# Side-chain changes in a minibinder for a beta-ketoacyl-ACP reductase

A binder for this site has to satisfy two kinds of chemistry at once: a beta strand offering backbone hydrogen bonds, and a largely nonpolar helical surface beside it. The target is a mitochondrial/plastidial beta-ketoacyl-ACP reductase from Protostomia, possibly a single domain of it, and the binder has 93 residues. All structures and outcomes here are computational predictions, presumably sensible estimates but not measured results.

Target sequence: MLRSGRALPEGGAAIVNISSIVGKSGWSNAGAYAASKAGVIALTKTVAQELAHCGIRCNAVLPGWTETPMTQVTRDECRAMVASMTPLKRSAQPREIAEAVKFLCLPAASSFVTGAVMEVSGGLFM

Starting binder sequence: QIAVNWGKYSKKEQEIIKKIFFEAAKEEGVKDAEEKLDYDDEDLFLHFADDEDGLELAYIAIRIAVKAYKLLKKRNPNIDPKDLAIIINAPVS

Backbone model:
């Protein structure tokens, strides 16, 4: 709802917080990490509510496994585990996470999206 | 880390945005903020110290982003903030 005597909120800046699918699902032996990432989800929703009047949107992206440039060789056994647990049978490429972030930042694409929790995980822990 | 996508802004506008984010970081208590800024043609980066909880770092990052946005609108209303994309990723602790 608009403030009395004011225009509709315009497309202002967009904030995207990088959380993790583990913040939604939990993961054995990662309690502190999972709690921190869950906190980011809650914070995203709080900020979205508080900043809507400024035209600022705030959303979270929840990656699963993502390829890194430095870990490919040392993670061959992890790749098999990723494939067994992830419906899309692979880790995301960094650009796939970046495209989701871009969607949430572009007013033409997502001007009505705020407080969203977007899983970009290949179906991991859905 | 705060990453601000600013590639659609002119160099002059980028200098203003950089100064505003630096000032916002200082006001939120980031020590030596000048040394924690880095940038290229597409992005402005602000790196935080790693000795804090990841959630606390995200909260500080959001406060900086909001303060910078408000300062930008107040001081430079001709710079349209709708093309600012602010990405907050807490560093691995």
């Amino acid at each position: 709802m608009l403030r009395s005597g004011r225009a509709l909120p315009e497309g202002g800046a967009a904030i995207v917080n990088i959380s993790s699918i583990v913040g939604k699902s939990g993961w054995s032996n990662a309690g502190a990490y999972a709690a921190s990432k869950a906190g980011v989800i809650a914070l995203t929703k709080t900020v979205a509510q508080e900043l809507a009047h400024c035209g600022i949107r705030c959303n979270a992206v929840l990656p699963g496994w993502t390829e890194t440039p430095m870990t490919q060789v040392t993670r061959d056994e992890c790749r098999a585990m990723v494939a067994s647990m992830t419906p899309l049978k692979r880790s995301a490429q960094p650009r796939e996470i970046a495209e989701a972030v871009k969607f949430l930042c572009l007013p033409a694409a997502s001007s009505f999206v705020t407080g969203a929790v977007m899983e970009v995980s290949g179906g991991l822990f859905m | 880390q705060i990453a601000v996508n600013w590639g659609k802004y002119s160099k002059k506008e980028q200098e203003i945005i950089k100064k505003i984010f630096f000032e916002a970081a200082k006001e939120e208590g980031v020590k030596d903020a000048e040394e924690k800024l880095d940038y290229d043609d597409e992005d402005l980066f602000l790196h935080f110290a790693d000795d804090e909880d990841g959630l606390e770092l995200a909260y500080i990052a959001i406060r900086i982003a909001v303060k910078a946005y408000k300062l930008l609108k107040k001081r430079n209303p001709n710079i349209d903030p709708k093309d600012l994309a602010i990405i907050i990723n807490a560093p691995v602790s």

Initially, the binder's strand 4 pairs with the target's strand through backbone hydrogen bonds from binder L84, I86 and I88 to target A14, V16 and I18. Along the binder's helix 2, L55, Y59, I62, V66 and Y69 cover a track running from target G39 and V40, past L43, V47 and L51, to I56.

Every change is made in the binder, and each trial is compared with the running best, which begins as the starting design.

## Trial 1: A58P, L84N and N89Y

With A58P, L84N and N89Y, the modelled interaction gets weaker. Binder P58 settles against target V40 and Y89 keeps the contact with target I18, but loop residue 84 loses its backbone bond to target A14. The binder shifts, pulling L55 off target G39 and V40. Proline may distort helix 2, although the three effects cannot be separated.

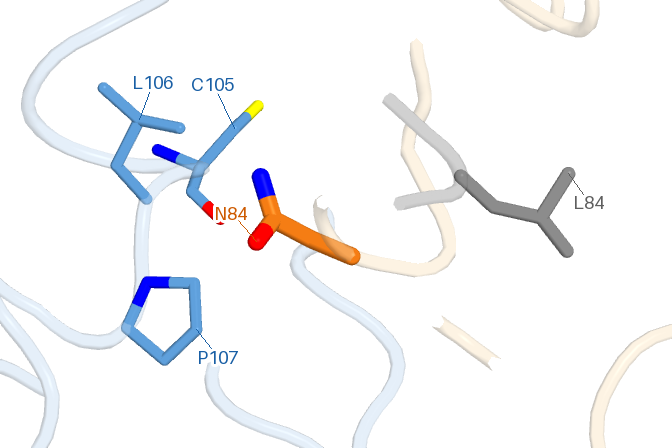
L84N near target C105, L106 and P107, with the old binder laid onto the new pose; the old side chain is gray, the new one orange and the target's residues blue. The close-ups each come from a single predicted structure, whose polar contacts are dashed; the text counts only contacts that most of the models share.

## Trial 2: Y69W

Y69W performs about the same in silico and is not kept. The binder's tyrosine touches target G12, A13 and I56 and hydrogen-bonds to the backbone of target C54. Tryptophan gives up that bond and G12 but rests on A13, C54 and I56, suggesting that either aromatic ring can cover this patch.

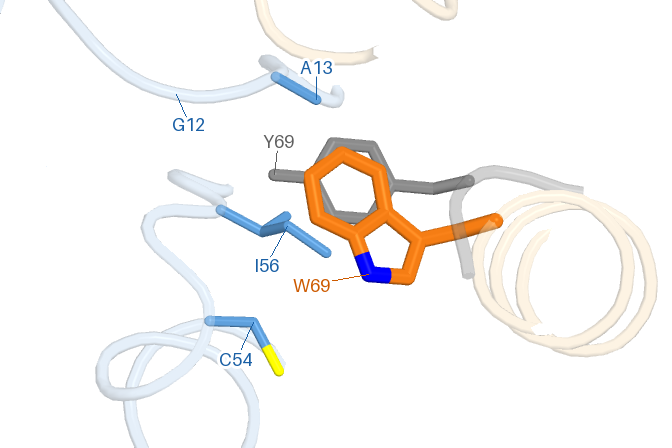
Y69W with target G12, A13, C54 and I56.

## Trial 3: P81H, I86N and I88M

The combination of P81H, I86N and I88M is far inferior by the score, and the model cannot place the binder reliably. Binder P81 only grazes the target, whereas I86 and I88 pair with its strand and lean on target I15. Replacing both strand-favoring isoleucines plausibly undermines that pairing, but no single change can be blamed.

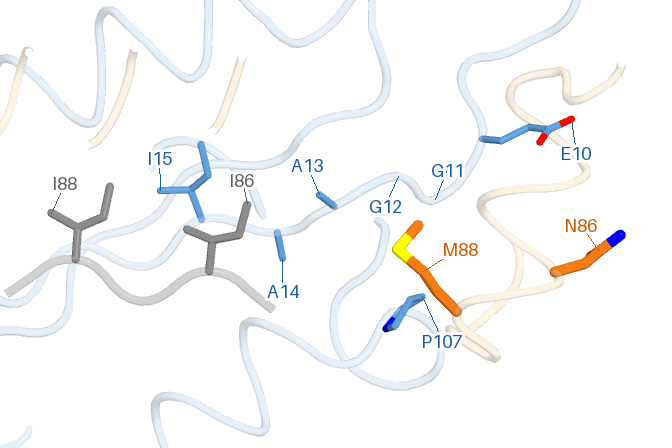
I88M and I86N near target A13, A14 and I15, with the variant laid onto the earlier design's pose.

## Trial 4: I87Q

I87Q underperforms in silico. The binder's isoleucine, on strand 4, spans target I18 and V101, while glutamine retains only I18. A polar amide is probably a poor partner for these two hydrocarbon side chains.

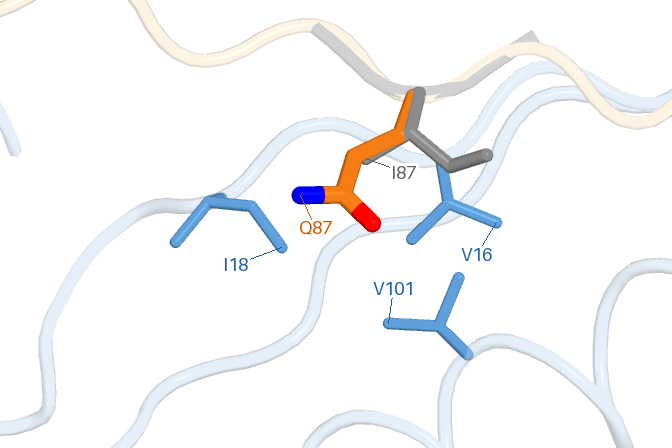
I87Q with target V16, I18 and V101.

## Trial 5: A85Y

A85Y leaves the modelled interaction essentially unchanged, so alanine stays. Both side chains at this strand position touch target C105, and tyrosine also reaches target L106. There is evidently room for a ring, but the extra contact brings no clear benefit.

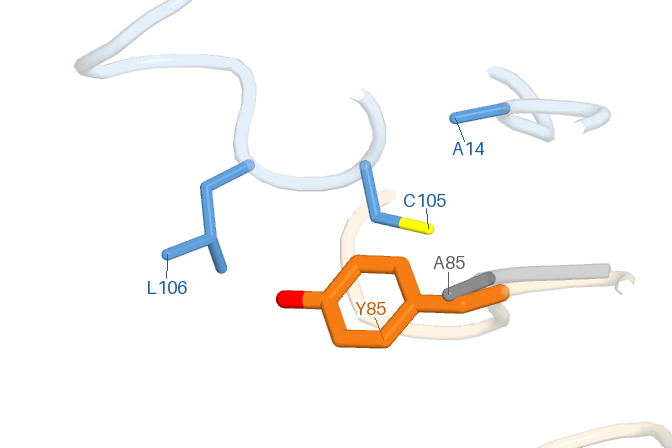
A85Y with target A14, C105 and L106.

## Trial 6: K82A

K82A is level with the running best by the score and is not adopted. The binder's loop lysine only brushes target G11, G12 and P107. Alanine sits against G11 and forms a backbone hydrogen bond with it, but a bond between two potentially flexible loops may be worth little.

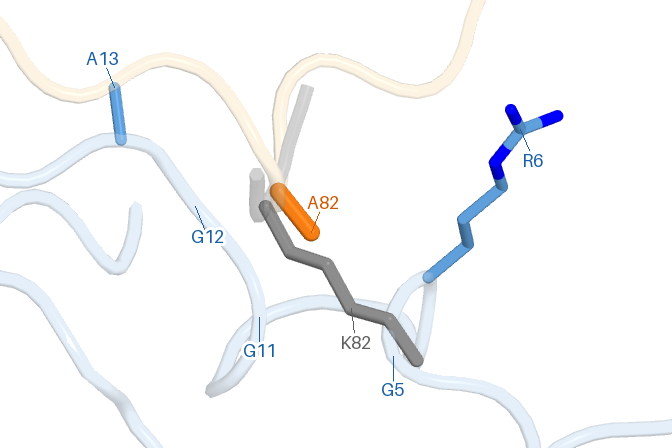
K82A with target R6, G11, G12 and A13.

## Trial 7: A65N, K82D and L84F

Together, A65N, K82D and L84F make the modelled interaction much weaker, and no trustworthy bound arrangement emerges. Beforehand, binder A65 and K82 make only glancing contacts, while L84 bonds through its backbone to target A14. Asparagine near the nonpolar target I15, aspartate near target E10 or a bulky ring at the strand's entrance could each be responsible.

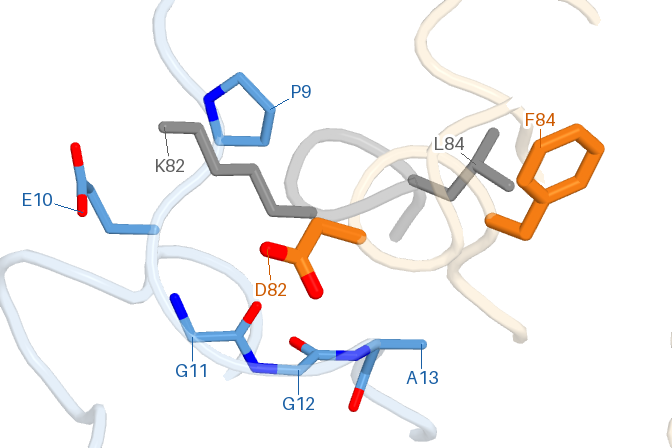
K82D and L84F near target P9, E10, G11, G12 and A13.

## Trial 8: K82H, L84V and I86V

The variant carrying K82H, L84V and I86V is inferior by the score. Binder H82 gains contacts with target G11, G12 and P107, including a hydrogen bond to the G12 backbone. However, V84 no longer engages the target, and the shorter V86 keeps its backbone pairing but loses target I15. The gains in the loop apparently fail to offset the other effects.

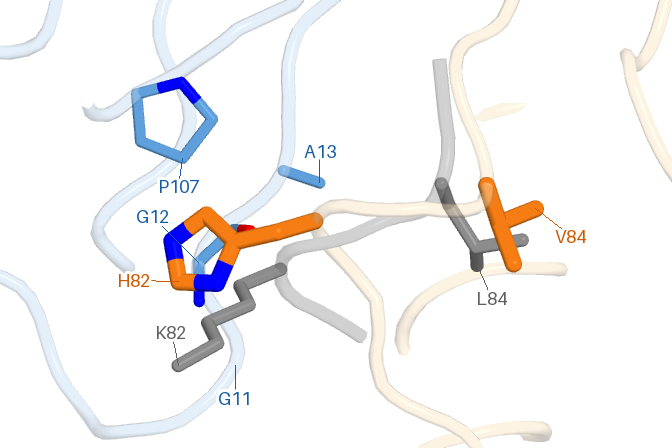
K82H and L84V with target G11, G12, A13 and P107.

## Trial 9: Y59F

Y59F makes no appreciable difference in silico, and tyrosine is retained. Either ring on the binder's helix 2 lies against target L43, so the hydroxyl appears dispensable.

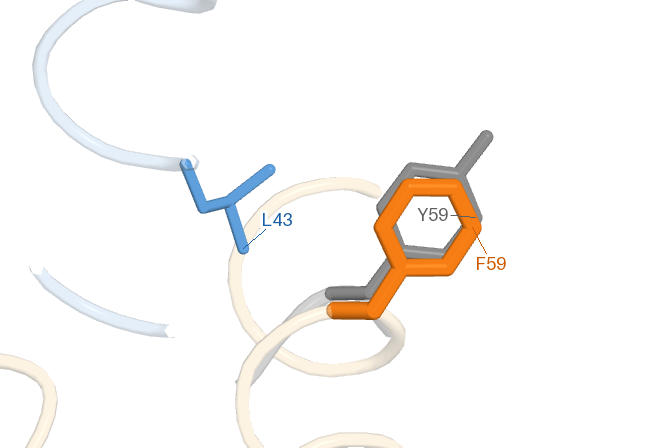
Y59F with target L43.

## Trial 10: L55K, I62T and A65E

The modelled interaction weakens with L55K, I62T and A65E. Binder K55 loses the leucine's contacts with target G39 and V40 and its backbone bond to S36. Binder T62 keeps target L43 but not V47, and E65 merely skims target I15 and N17. The binder moves, and its I86 and I88 leave target I15. Adding two charges to a mostly nonpolar helix face is a plausible cause.

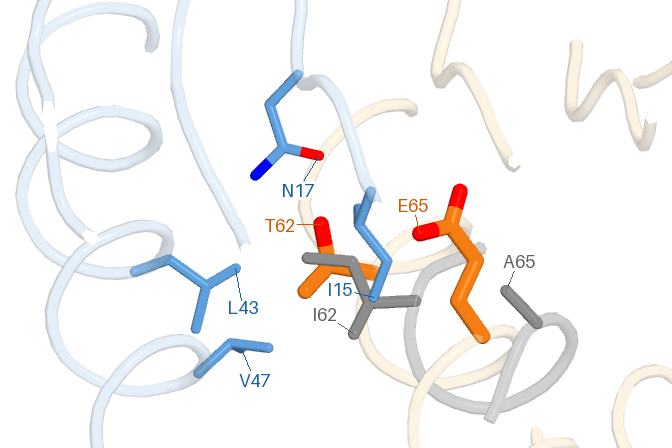
I62T and A65E with target I15, N17, L43 and V47.

## Trial 11: A58L, K82R and I87N

A58L, K82R and I87N jointly underperform in silico. Binder L58 makes fuller contact with target V40 and L43, and R82 lies against target G11 and G12, while L84 loses its backbone bond to target A14. Binder N87 still touches target I18 and V101, but it puts an amide on that nonpolar patch, as I87Q does. This is a likely cost, though it is not isolated here.

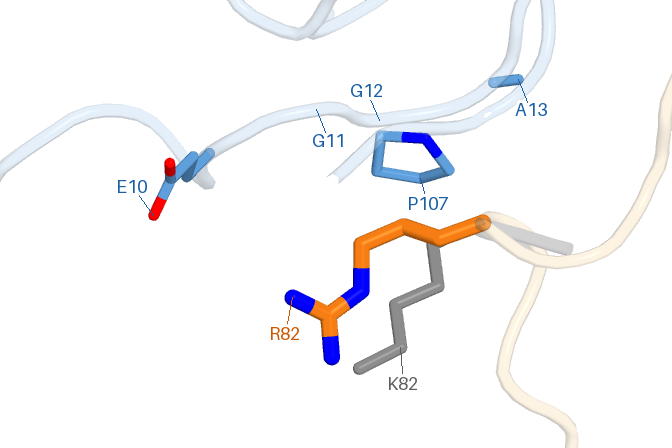
K82R with target E10, G11, G12, A13 and P107.

## Trial 12: I86K

I86K alone is far inferior by the score, leaving the binder without a dependable position on the target. The original isoleucine pairs with target A14 and V16 and rests on I15. Lysine could in principle make the same backbone bonds, so the likely problems are a buried charge and a lower preference for strand geometry.

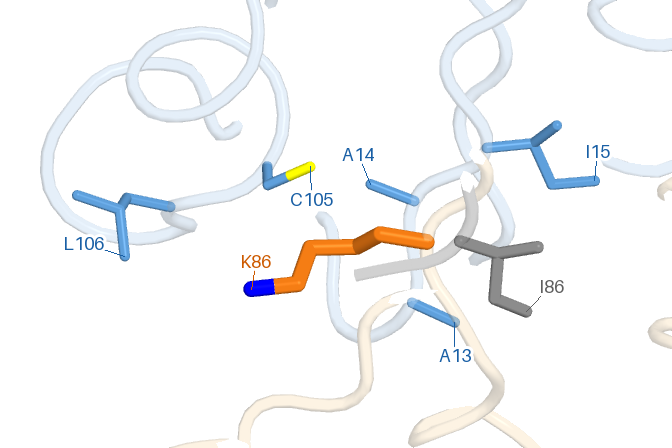
I86K near target A13, A14, I15, C105 and L106.

## Trial 13: A58Y

A58Y makes the modelled interaction stronger and becomes the running best. The alanine on the binder's helix 2 scarcely reaches target V40 and L43. Tyrosine extends to target N17, I18 and V40 and hydrogen-bonds to both the I18 backbone and K37, although binder Y59 loses target L43.

The ring seems to fill space between the target's helix and strand while delivering its hydroxyl to polar partners. Neither proline nor leucine, each tried here alongside other changes, offers that combination.

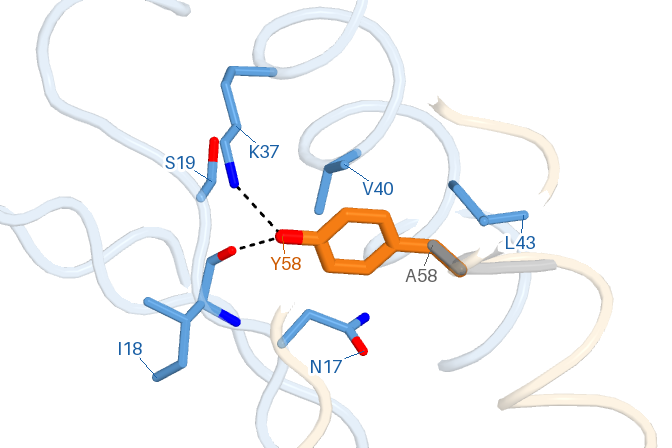
A58Y with target N17, I18, S19, K37, V40 and L43.

## Trial 14: I88E

With I88E, the modelled interaction is much weaker. The binder's isoleucine rests on target I15 and pairs with the backbone of V16 and I18, whereas glutamate keeps only fleeting contact with the latter two. The binder shifts, taking I87 and N89 off target I18 and L55 off target V40. A charge beside a nonpolar surface probably unseats this end of the strand.

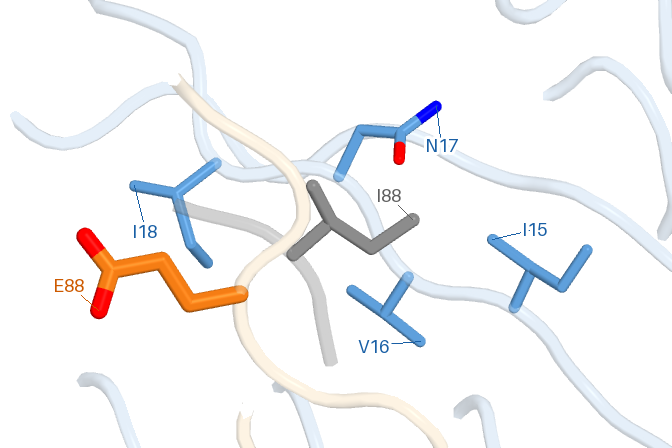
I88E with target I15, V16, N17 and I18.

## Trial 15: I62N, P81L and N89E

The set I62N, P81L and N89E outperforms the running best in silico and replaces it, with Y58 carried along. Binder N62 gives up target L43, keeps V47 and gains a hydrogen bond to target N17. Binder L81 remains peripheral, and E89 touches target I18 as asparagine does.

Nearby, binder Y59 regains target L43, A65 meets target I15, and Y69 moves its hydrogen bond from the backbone of target C54 to that of A14. Binder I86 loses target I15 and L84 loses its bond to target A14, so neither contact appears essential. Giving target N17 a polar partner is an attractive explanation for the gain, but the three changes share the credit.

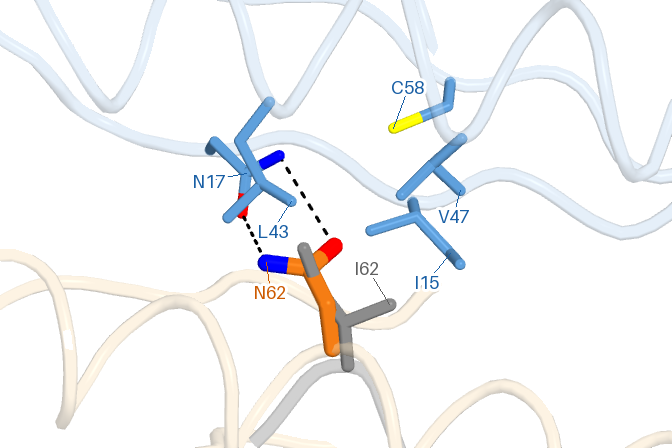
I62N with target I15, N17, L43, V47 and C58.

## Trial 16: I60V, K82S and D83N

I60V, K82S and D83N have no clear effect on the score and are not carried forward. Binder positions 60 and 83 make no lasting target contact before or after. Position 82 stays at the fringe, near target G12 and P107, consistent with a minor role at the interface.

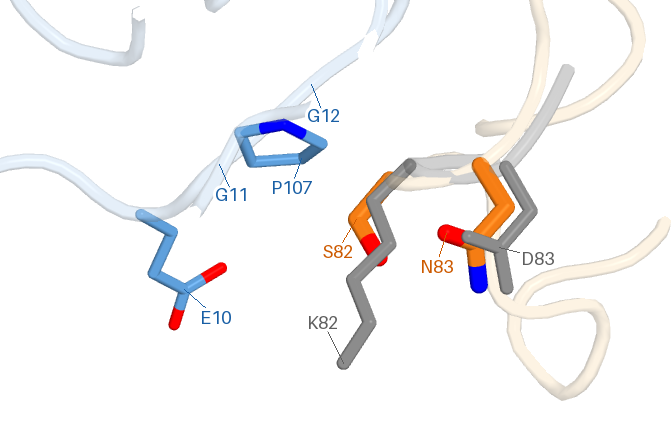
K82S and D83N near target E10, G11, G12 and P107.

## Trial 17: N62F

N62F underperforms by a wide margin in silico. The ring on the binder's helix 2 touches target N17, L43 and V47 but cannot reproduce the hydrogen bond to N17. Target I15 also exchanges binder A65 for I88. Covering a polar amide with a bulky hydrophobic group probably costs more than the added contact returns.

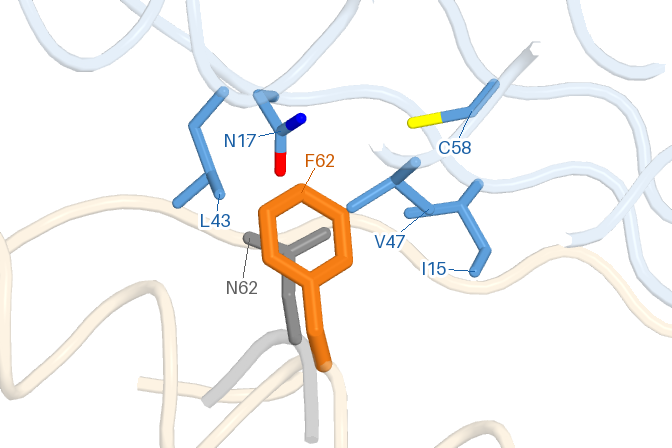
N62F with target I15, N17, L43, V47 and C58.

## Trial 18: Y58A, N62I and E89I

Applying Y58A, N62I and E89I weakens the modelled interaction sharply. The first two restore starting residues and remove the binder's side-chain hydrogen bonds to target N17, I18 and K37, while binder I89 still touches target I18. Binder A65 leaves target I15, and Y69 switches back from target A14 to C54. The lost polar bonds are the likeliest cause, though the reversions are not separated.

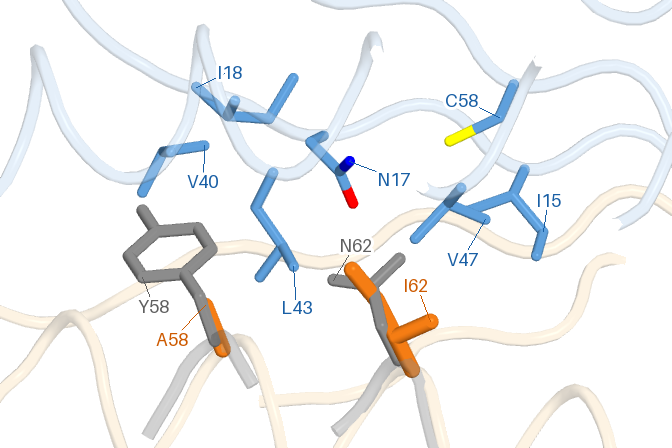
N62I and Y58A with target N17, I18, V40, L43 and V47.

## Trial 19: D53E, Y58A and N62I

D53E, Y58A and N62I give a design that is far inferior by the score. The same hydrogen bonds from binder positions 58 and 62 disappear, and binder E53 and L55 both lack the earlier backbone bonds to target S36. Binder L81 and E89 are still present, so they do not sustain the improvement in this setting. The two reversions shared with trial 18 point to Y58 and N62 as an important pair.

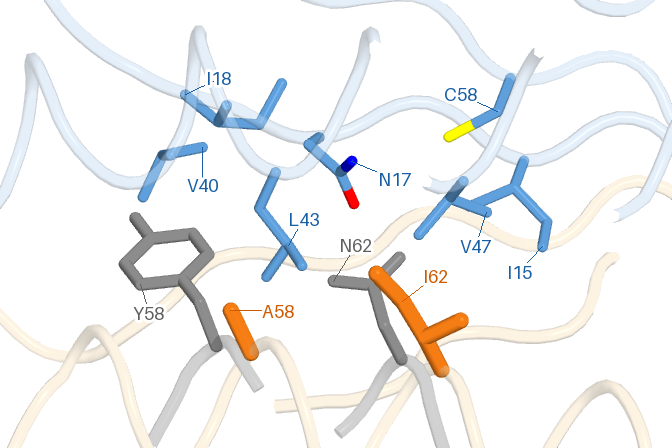
N62I and Y58A near target I15, N17, I18, V40 and L43.

## The overall best design

The best design comes from trial 15 and carries A58Y, I62N, P81L and N89E. It far outperforms the starting design in silico, and its interface is predicted with confidence.

Final binder sequence: QIAVNWGKYSKKEQEIIKKIFFEAAKEEGVKDAEEKLDYDDEDLFLHFADDEDGLELYYIANRIAVKAYKLLKKRNPNIDLKDLAIIIEAPVS

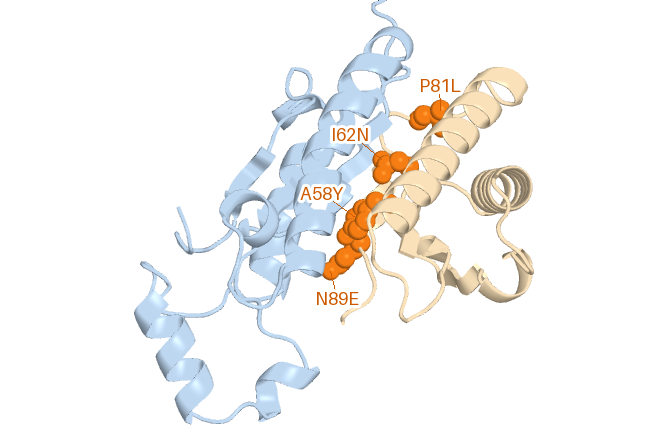
The whole final complex, with the target in pale blue, the binder in pale orange and the side chains that differ from the start as orange spheres.

## What this target wants from a binder

The predictions favor a nonpolar binder strand paired with target A14, V16 and I18. Isoleucine suits binder positions 86 and 88, where the charged residues tried are highly damaging. It also suits position 87, which covers target I18 and V101 and fares worse with an amide.

On helix 2, they favor nonpolar cover with precisely placed polar groups. Binder L55 covers target G39 and V40, an aromatic ring at 59 meets target L43, V66 meets target L51, and an aromatic ring at 69 meets target A13 and I56. The small binder A65 lies against target I15. Tyrosine at binder position 58, reaching target K37 and the I18 backbone, is the only change shown to help by itself. Asparagine at 62 partners target N17 and is strongly preferred to phenylalanine.

The predictions argue against charges in the paired strand's core, a bulky hydrophobe over target N17 and, less certainly, proline or new charges on the helix face. Extra contacts from binder positions 82 and 85 bring no clear predicted gain.